# Mutating an antibody Fv against a Pumilibacter HPr family phosphocarrier protein

Target, the Pumilibacter HPr family phosphocarrier protein: MVFKETAVGRVFTHTDAQQIVGRCMRYDSEITFEMGTKKINGKSLMGVISMALKSDDVVTVIAKGDDQEDALAAAVKMLSAKHPE

Starting Fv, numbered sequentially along each chain: VH: DVQLQESGPSLVKPSQTLSLTCSVTGDSVTSESWSWIRKFPGNRLEYMGYVSASGRTYYNPSLKSRISITRDTSKNQYYLDLNSVTTEDTATYYCANLEKGYWGQGTLVTVSA VL: DIVLTQSPATLSVTPGNSVSLSCRASQSILVQLHWYQQKSHESPRLLIKYASTLESGIPSRFSGSGSGTDFTLSINSVETEDFGMYFCQQDLGKFNTFGGGTKLEIK

Modelled complex:
């Protein structure tokens, strides 16, 4: 498994949550977002929405699986982006 | 500016291997995912596969084990090999970065005896 | 496999009128749907990403909507430069797919 801590780049809308979940679903790896005591499945739309992500929140991304490096990089990039892609 | 340029033969005989090169300028083949797509006569697009930033490959199941995508990071190039071609593989071949919407100009490859 | 079905196959329009092009996915793809234009002898050009986000440099007469399975590309007041092929593309899974395309032609 691999992991990386990142600061969230912006306030995440419902549409932003759909985009990151959709991107995470692309990977075979398990993807977990940790914030404080919360552990959220990165492939769960309701889970990601419940995190209420906003600028400078600190999230640890954890990826475990065959494509874990690509999964980690993609999730960190989307969480840290200052604008929607 | 990012530019992609396909190169390779325009005519390939049936049963041979089709080999194409994509030369990338303005970005690194190791920093992004890079794809091959083809357009058949009749305007149908087919996604063929990609190589990821980490070097992992994913191939369209319809191409089974005929396809190979590789890269050479020192030349900033990536490649398509399609084995055992038939006339049904006649198409315009594109290299692309789908996430950013960058496409090469396309190269027509005709498979004919 | 995720199948994208575009309709109609051909759409004839008089310049100045508005049109809508449909793309339907065989299963939910959330907002992972992108629209391309391809004119004769050109490479595909990205118009809309994530169903509704207009790509930089694309005229504002283009817009996209939808999520899940039903998606629409709208062109308000079609101009002569808009004729050509339009494709939808999804990237929810590793196996990307394209729709069969809609040809936009002059009436």
């Amino acid at each position: 498994m691999v992991f990386k801590e990142t600061a969230v780049g912006r306030v995440f809308t419902h549409t932003d949550a759909q985009q990151i979940v959709g991107r995470c679903m692309r990977y075979d790896s398990e993807i977990t977002f940790e914030m404080g005591t919360k552990k959220i499945n990165g492939k769960s739309l309701m889970g990601v929405i419940s995190m209420a992500l906003k600028s400078d929140d600190v999230v640890t991304v954890i990826a475990k699986g065959d494509d874990q490096e690509d999964a980690l990089a993609a999730a960190v990039k989307m969480l840290s982006a200052k604008h929607p892609e | 500016d990012v530019q992609l340029q396909e190169s390779g033969p325009s005519l390939v005989k049936p049963s041979q291997t089709l080999s194409l090169t994509c030369s990338v300028t303005g970005d690194s083949v190791t920093s992004e995912s890079w794809s091959w797509i083809r357009k058949f006569p009749g305007n149908r697009l087919e996604y063929m596969g990609y190589v990821s930033a980490s070097g992992r490959t994913y191939y369209n199941p319809s191409l089974k084990s005929r396809i190979s995508i590789t890269r050479d990071t020192s030349k900033n190039q990536y490649y398509l090999d399609l084995n055992s071609v038939t006339t049904e593989d006649t198409a315009t071949y594109y290299c692309a970065n789908l996430e950013k919407g960058y496409w090469g100009q396309g190269t027509l490859v005709t498979v004919s005896a | 496999d995720i199948v994208l079905t575009q309709s109609p196959a051909t759409l004839s329009v008089t310049p100045g009128n508005s049109v809508s092009l449909s793309c339907r996915a065989s299963q939910s793809i959330l907002v992972q749907l992108h629209w391309y234009q391809q004119k004769s002898h050109e490479s595909p050009r990205l118009l809309i990403k994530y169903a509704s986000t207009l790509e930089s440099g694309i005229p504002s007469r283009f817009s996209g909507s939808g999520s899940g399975t039903d998606f629409t590309l709208s062109i308000n007041s079609v101009e002569t430069e808009d004729f050509g092929m339009y494709f939808c593309q999804q990237d929810l899974g590793k196996f990307n797919t394209f729709g069969g395309g809609t040809k936009l032609e002059i009436k």

Every structure and binding effect below was predicted by a model, and none was measured.

## Round 1: VL p.Leu30Met, p.Lys49Ser and p.Tyr50Ser

VL Leu30, in CDR-L1, rested against target Val21. Framework Lys49 and CDR-L2 Tyr50 both touched target Glu85, and the tyrosine also met Gln19. The model suggested that these mutations lowered affinity, so the starting design stayed.

Met30 additionally reached target Gln18 and Leu45, while Ser49 hydrogen-bonded to the Glu85 backbone and Ser50 kept only Gln19. Shrinking both neighbours of Glu85 may have cost more than the new contacts supplied.

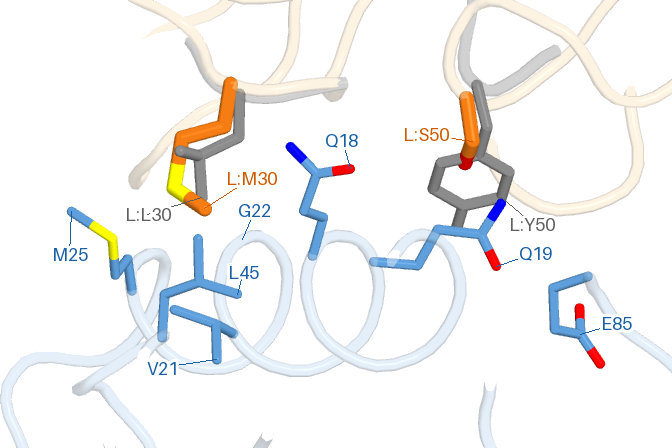
VL p.Leu30Met and p.Tyr50Ser near target Gln19, Val21 and Glu85, with old side chains gray, new ones orange and target residues blue. In every panel, a dashed line is a polar contact in that particular model; the text goes by what most predictions agree on, which may be fewer bonds.

## Round 2: VH p.Ser52Pro and VL p.Leu30Asp

VH Ser52, in CDR-H2, hydrogen-bonded to target Asp70, and VL Leu30 covered target Val21. The variant gave a large predicted affinity loss and was dropped.

The model could not place it reliably. Proline lacks serine's hydroxyl, and aspartate brings charge to a hydrophobic contact, so either could have been responsible.

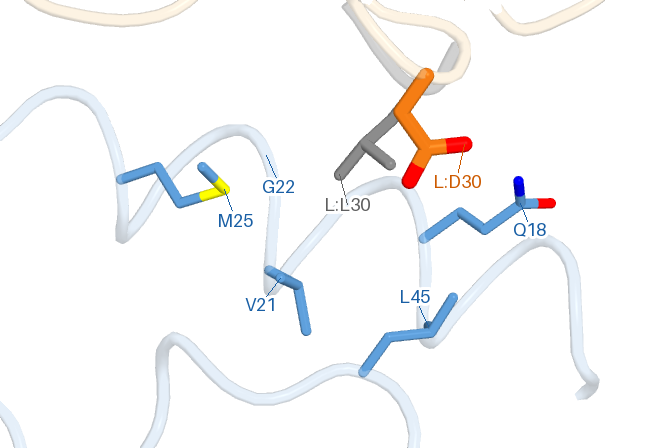
VL p.Leu30Asp laid onto the earlier design's pose, near target Gln18, Val21 and Met25.

## Round 3: VH p.Arg56Ser and VL p.Gln32Leu

VH Arg56 lay against the target's Asp66–Asp67 loop, bonding to the Asp66 backbone, while VL Gln32 touched target Gly22. With these mutations, the modelled association seemed to hold, and neither was kept.

Ser56 only grazed target Asp70, Leu32 still covered Gly22, and VL Asp91 gained a salt bridge to target Arg23. The arginine's contacts appeared dispensable, unless the gain elsewhere masked their loss.

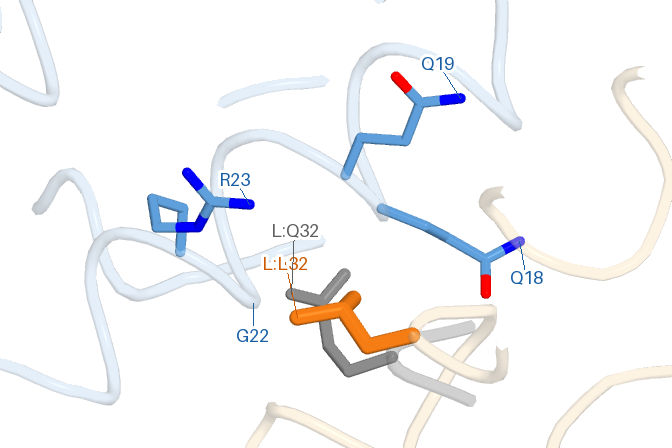
VL p.Gln32Leu beside target Gln19, Gly22 and Arg23.

## Round 4: VL p.Gly93Thr

VL Gly93, in CDR-L3, made only glancing contact with target Arg26. Predicted binding went up with threonine, and this variant became the running best.

Thr93 formed a backbone hydrogen bond to Arg26, and target Arg23 exchanged its salt bridge with VH Glu99 for one with VL Asp91. Threonine is less flexible than glycine and may have steadied the loop against the target helix.

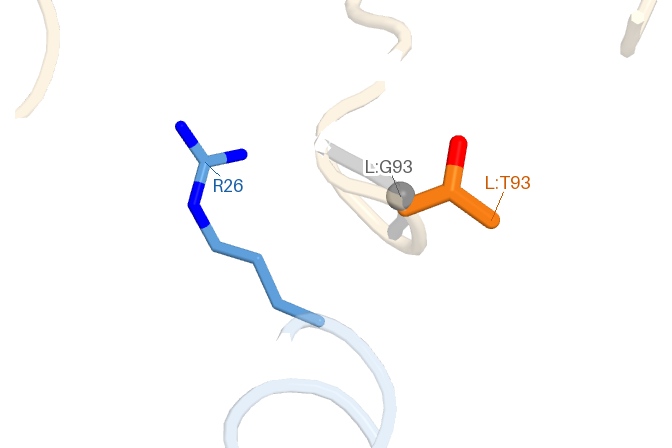
VL p.Gly93Thr next to target Arg26.

## Round 5: VL p.Lys49Leu and p.Tyr50Asp

VL Lys49 touched target Glu85, while Tyr50 contacted Gln19 and Glu85 and now also hydrogen-bonded to Arg23. Adding these mutations was expected to make binding weaker, and they were discarded.

Leu49 still met Glu85, but Asp50 retained only Gln19. VL Asp91 gained a salt bridge to target Arg26 as Thr93 lost its bond there. Removing a positive charge and adding a negative one near acidic Glu85 was a plausible cause.

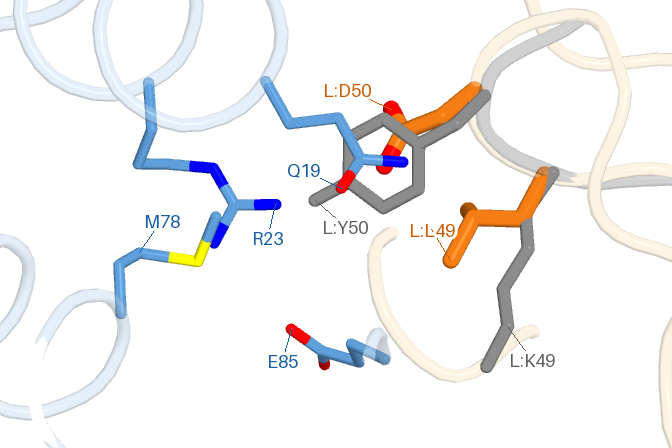
VL p.Tyr50Asp and p.Lys49Leu near target Gln19, Arg23 and Glu85.

## Round 6: VL p.Leu92Ser

VL Leu92 covered target Gly22 and Met25 and made a backbone-to-backbone hydrogen bond with Arg26. The serine variant was predicted to bind less tightly than the running best, so leucine stayed.

Ser92 scarcely reached those residues, and VL Thr93 and Asn96 lost their bonds to Arg26. Glycine leaves a shallow spot on a helix, and serine was probably too small to fill it.

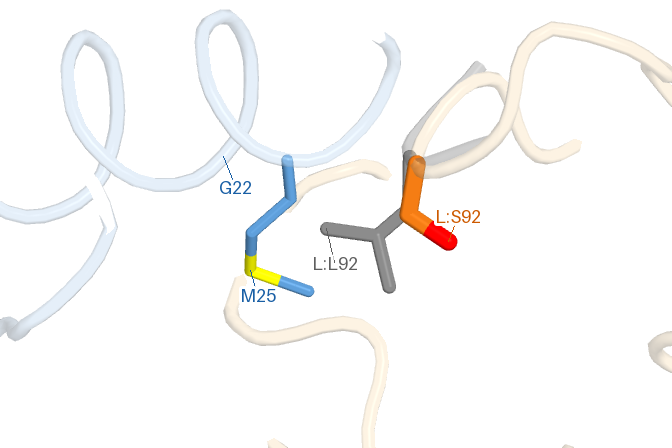
VL p.Leu92Ser facing target Gly22 and Met25.

## Round 7: VH p.Ser52Thr, VL p.Val31Thr and VL p.Thr93Glu

VH Ser52 bonded to target Asp70, VL Val31 rested on target Gln18 and Gln19, and the VL Thr93 backbone held target Arg26. The model suggested that this combination left affinity far lower, and it was set aside.

Thr52 and Glu93 preserved those hydrogen bonds, with Thr52 also pressing against Asp70, while Thr31 lost Gln19. These modest changes did not explain so large a drop.

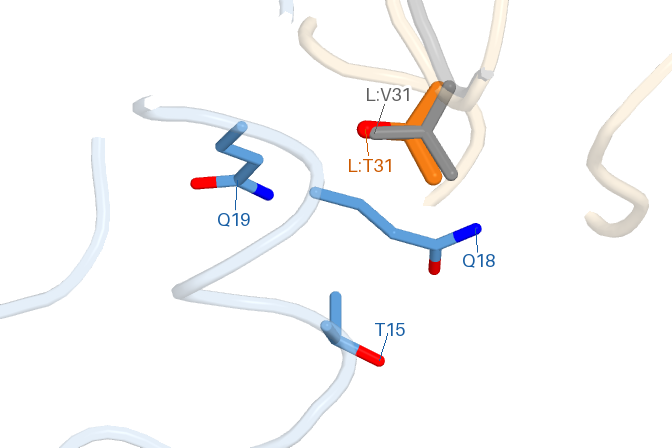
VL p.Val31Thr near target Thr15, Gln18 and Gln19.

## Round 8: VH p.Tyr50Trp

VH Tyr50, in CDR-H2, lay against target Arg26. Tryptophan gave predicted affinity parity and was not adopted.

Trp50 kept the contact, suggesting that either aromatic ring suited the arginine. VH Tyr58 gained a hydrogen bond to target Asp70, while the backbone bonds from VH Ser54 to Asp70 and VL Thr93 to Arg26 disappeared.

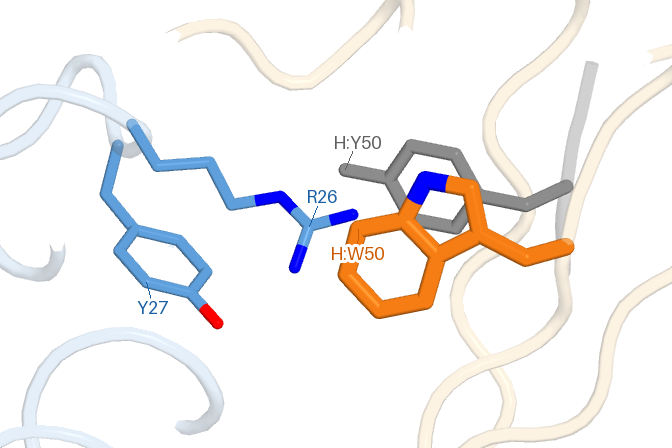
VH p.Tyr50Trp beside target Arg26 and Tyr27.

## Round 9: VH p.Ser54Asn and VL p.Val31Thr

VH Ser54 held target Asp70 through both backbone and side chain, and VL Val31 touched target Gln18 and Gln19. With these mutations, the modelled association seemed to deteriorate sharply, leaving the running best unchanged.

Asn54 still bonded to Asp70, but no longer through its backbone, and VL Thr93 released target Arg26. Thr31 again lost Gln19. Since round 8 tolerated the same backbone losses, the more polar residue at VL 31 was a suspect, although it was never tested alone.

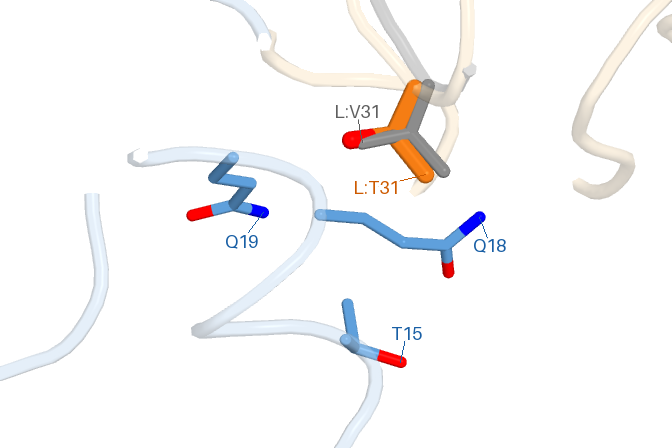
VL p.Val31Thr alongside target Thr15, Gln18 and Gln19.

## Round 10: VL p.Tyr50Val

VL Tyr50 spanned target Gln19, Arg23 and Glu85. Predicted binding stayed put with valine, and tyrosine was retained.

Val50 touched only Gln19, and the VL Thr93 bond to target Arg26 vanished. The ring thus seemed optional, pointing to the accompanying mutations, or the small polar replacements, as causes in rounds 1 and 5.

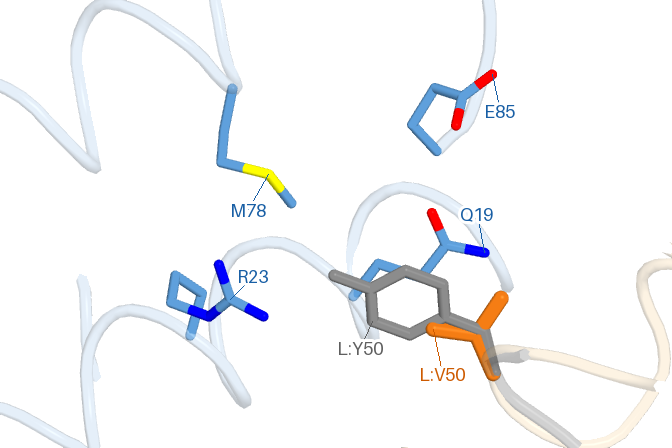
VL p.Tyr50Val near target Gln19, Arg23 and Glu85.

## Round 11: VL p.Tyr50His and p.Leu92Lys

VL Tyr50 contacted target Gln19, Arg23 and Glu85, while Leu92 covered target Gly22 and Met25. Adding these mutations was expected to make binding no different, and neither was carried forward.

His50 kept Gln19 and Glu85, trading the Arg23 bond for one to the Glu85 backbone. Lys92 lost Gly22 but retained Met25 and the backbone bond to target Arg26. Its long aliphatic stem may have substituted for leucine where serine could not.

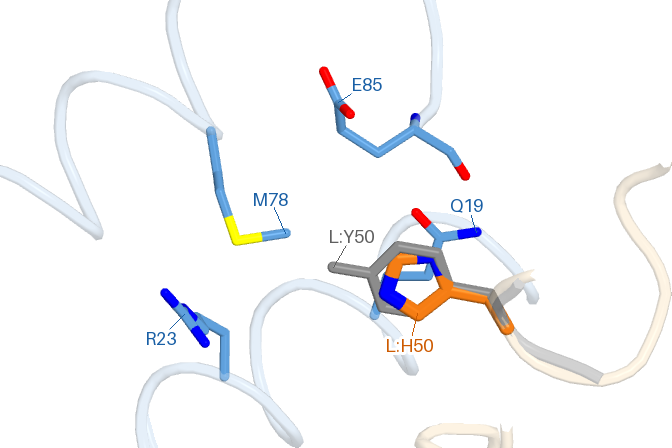
VL p.Tyr50His among target Gln19, Arg23 and Glu85.

## Round 12: VH p.Ser52Asp and VL p.Tyr50Ile

VH Ser52 bonded to target Asp70, and VL Tyr50 reached target Gln19, Arg23 and Glu85. This variant was predicted to bind far less tightly than the running best and was abandoned.

Asp52 placed a negative charge beside Asp70, and VH Ser54 lost its backbone bond there, though VH Arg56 gained a salt bridge to it. Ile50 touched only Gln19, like the tolerated valine, making repulsion at VH 52 the likelier cause.

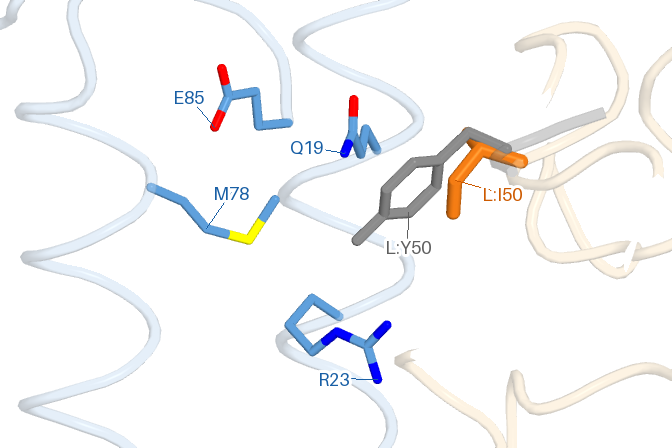
VL p.Tyr50Ile near target Gln19, Arg23 and Glu85.

## Round 13: VH p.Arg56Leu and VL p.Thr53Asn

VH Arg56 contacted target Asp66 and Asp67, while VL Thr53, in CDR-L2, only brushed target Glu85. The model suggested that these mutations raised affinity, and both entered the running best.

Leu56 kept just the Asp67 contact. Asn53 settled against Glu85 and hydrogen-bonded to its backbone. The amide's longer reach may have helped, but the two mutations were not separated.

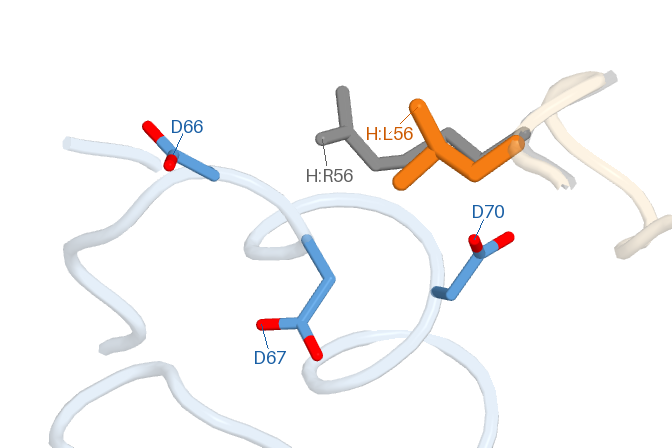
VH p.Arg56Leu near target Asp66, Asp67 and Asp70.

## Round 14: VH p.Leu56Ile and VL p.Leu92Phe

VH Leu56 rested on target Asp67, and VL Leu92 on target Gly22 and Met25. The variant came out at predicted parity, so both leucines stayed.

Ile56 and Phe92 reproduced the earlier contacts, including the backbone bond from VL 92 to target Arg26. Both sites appeared to accept differently shaped hydrophobic side chains.

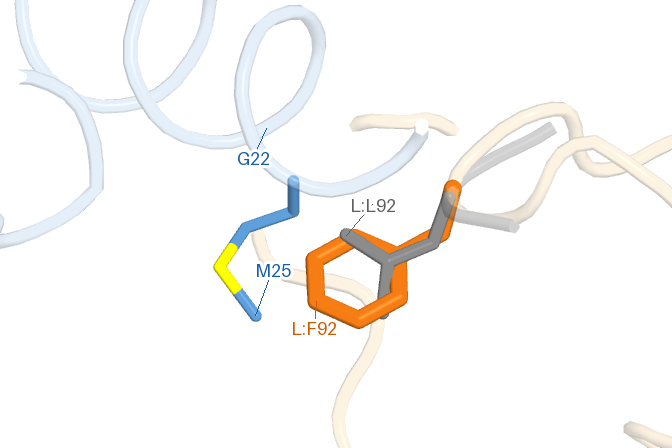
VL p.Leu92Phe over target Gly22 and Met25.

## Round 15: VH p.Ser33Asp, VL p.Gln32Met and VL p.Leu92Ile

VH Ser33, in CDR-H1, had no stable target contact. VL Gln32 touched target Gly22, and VL Leu92 covered Gly22 and Met25. With these mutations, the modelled association seemed to improve, and all three were kept.

Asp33 formed a salt bridge with target Arg26, Met32 spread across target Gln19, Gly22 and Arg23, and Ile92 preserved leucine's contacts. VL Asp91 added a backbone bond to Arg23. Charge pairing and broader packing could both have contributed.

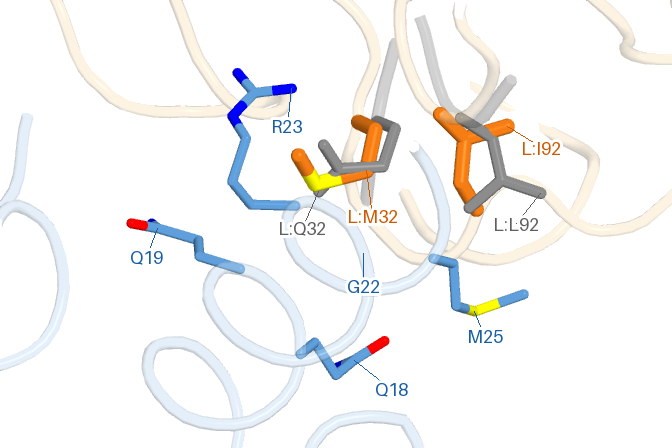
VL p.Gln32Met and p.Leu92Ile against target Gln19, Gly22, Arg23 and Met25.

## The final design

The round 15 variant was the overall best, with a confidently modelled interface and far better predicted binding than the start. It carried VH p.Ser33Asp and p.Arg56Leu with VL p.Gln32Met, p.Thr53Asn, p.Leu92Ile and p.Gly93Thr.

Final Fv: VH: DVQLQESGPSLVKPSQTLSLTCSVTGDSVTSEDWSWIRKFPGNRLEYMGYVSASGLTYYNPSLKSRISITRDTSKNQYYLDLNSVTTEDTATYYCANLEKGYWGQGTLVTVSA VL: DIVLTQSPATLSVTPGNSVSLSCRASQSILVMLHWYQQKSHESPRLLIKYASNLESGIPSRFSGSGSGTDFTLSINSVETEDFGMYFCQQDITKFNTFGGGTKLEIK

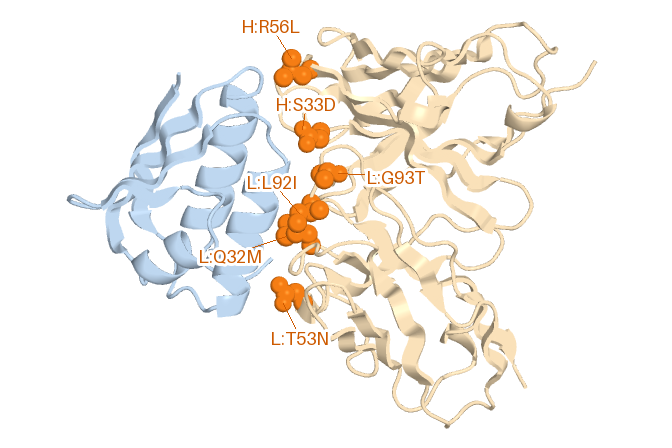
The whole final complex, with the target pale blue, the binder pale orange and side chains that differ from the start as orange spheres.

## What this target wants from a binder

The predictions favored nonpolar coverage of the target helix from Gln18 to Met25, supplied by VL Leu30, Val31, Met32 and Ile92. Position 92 accepted several long or bulky side chains, but serine weakened predicted binding. Variants with polar residues at VL 30 or 31 fared badly, always alongside other mutations.

The target's charged residues drew complementary partners. Arg26 was surrounded by VH Asp33, an aromatic ring at VH 50, VL Asn96 and the CDR-L3 backbone, where threonine outperformed glycine at 93. Arg23 paired with VL Asp91, Asp28 with VL Lys94, and Lys77 with VH Glu99.

At target Asp70, the predictions favored the small hydroxyls of VH Ser52 and Ser54. Every variant replacing either fell sharply, though none did so in isolation, and a nearby negative charge looked especially unsuitable. VH 56 needed no positive charge. Around target Glu85, VL 50 tolerated valine or histidine, and the favored arrangement combined VL Lys49 with Asn53 and avoided added acidity.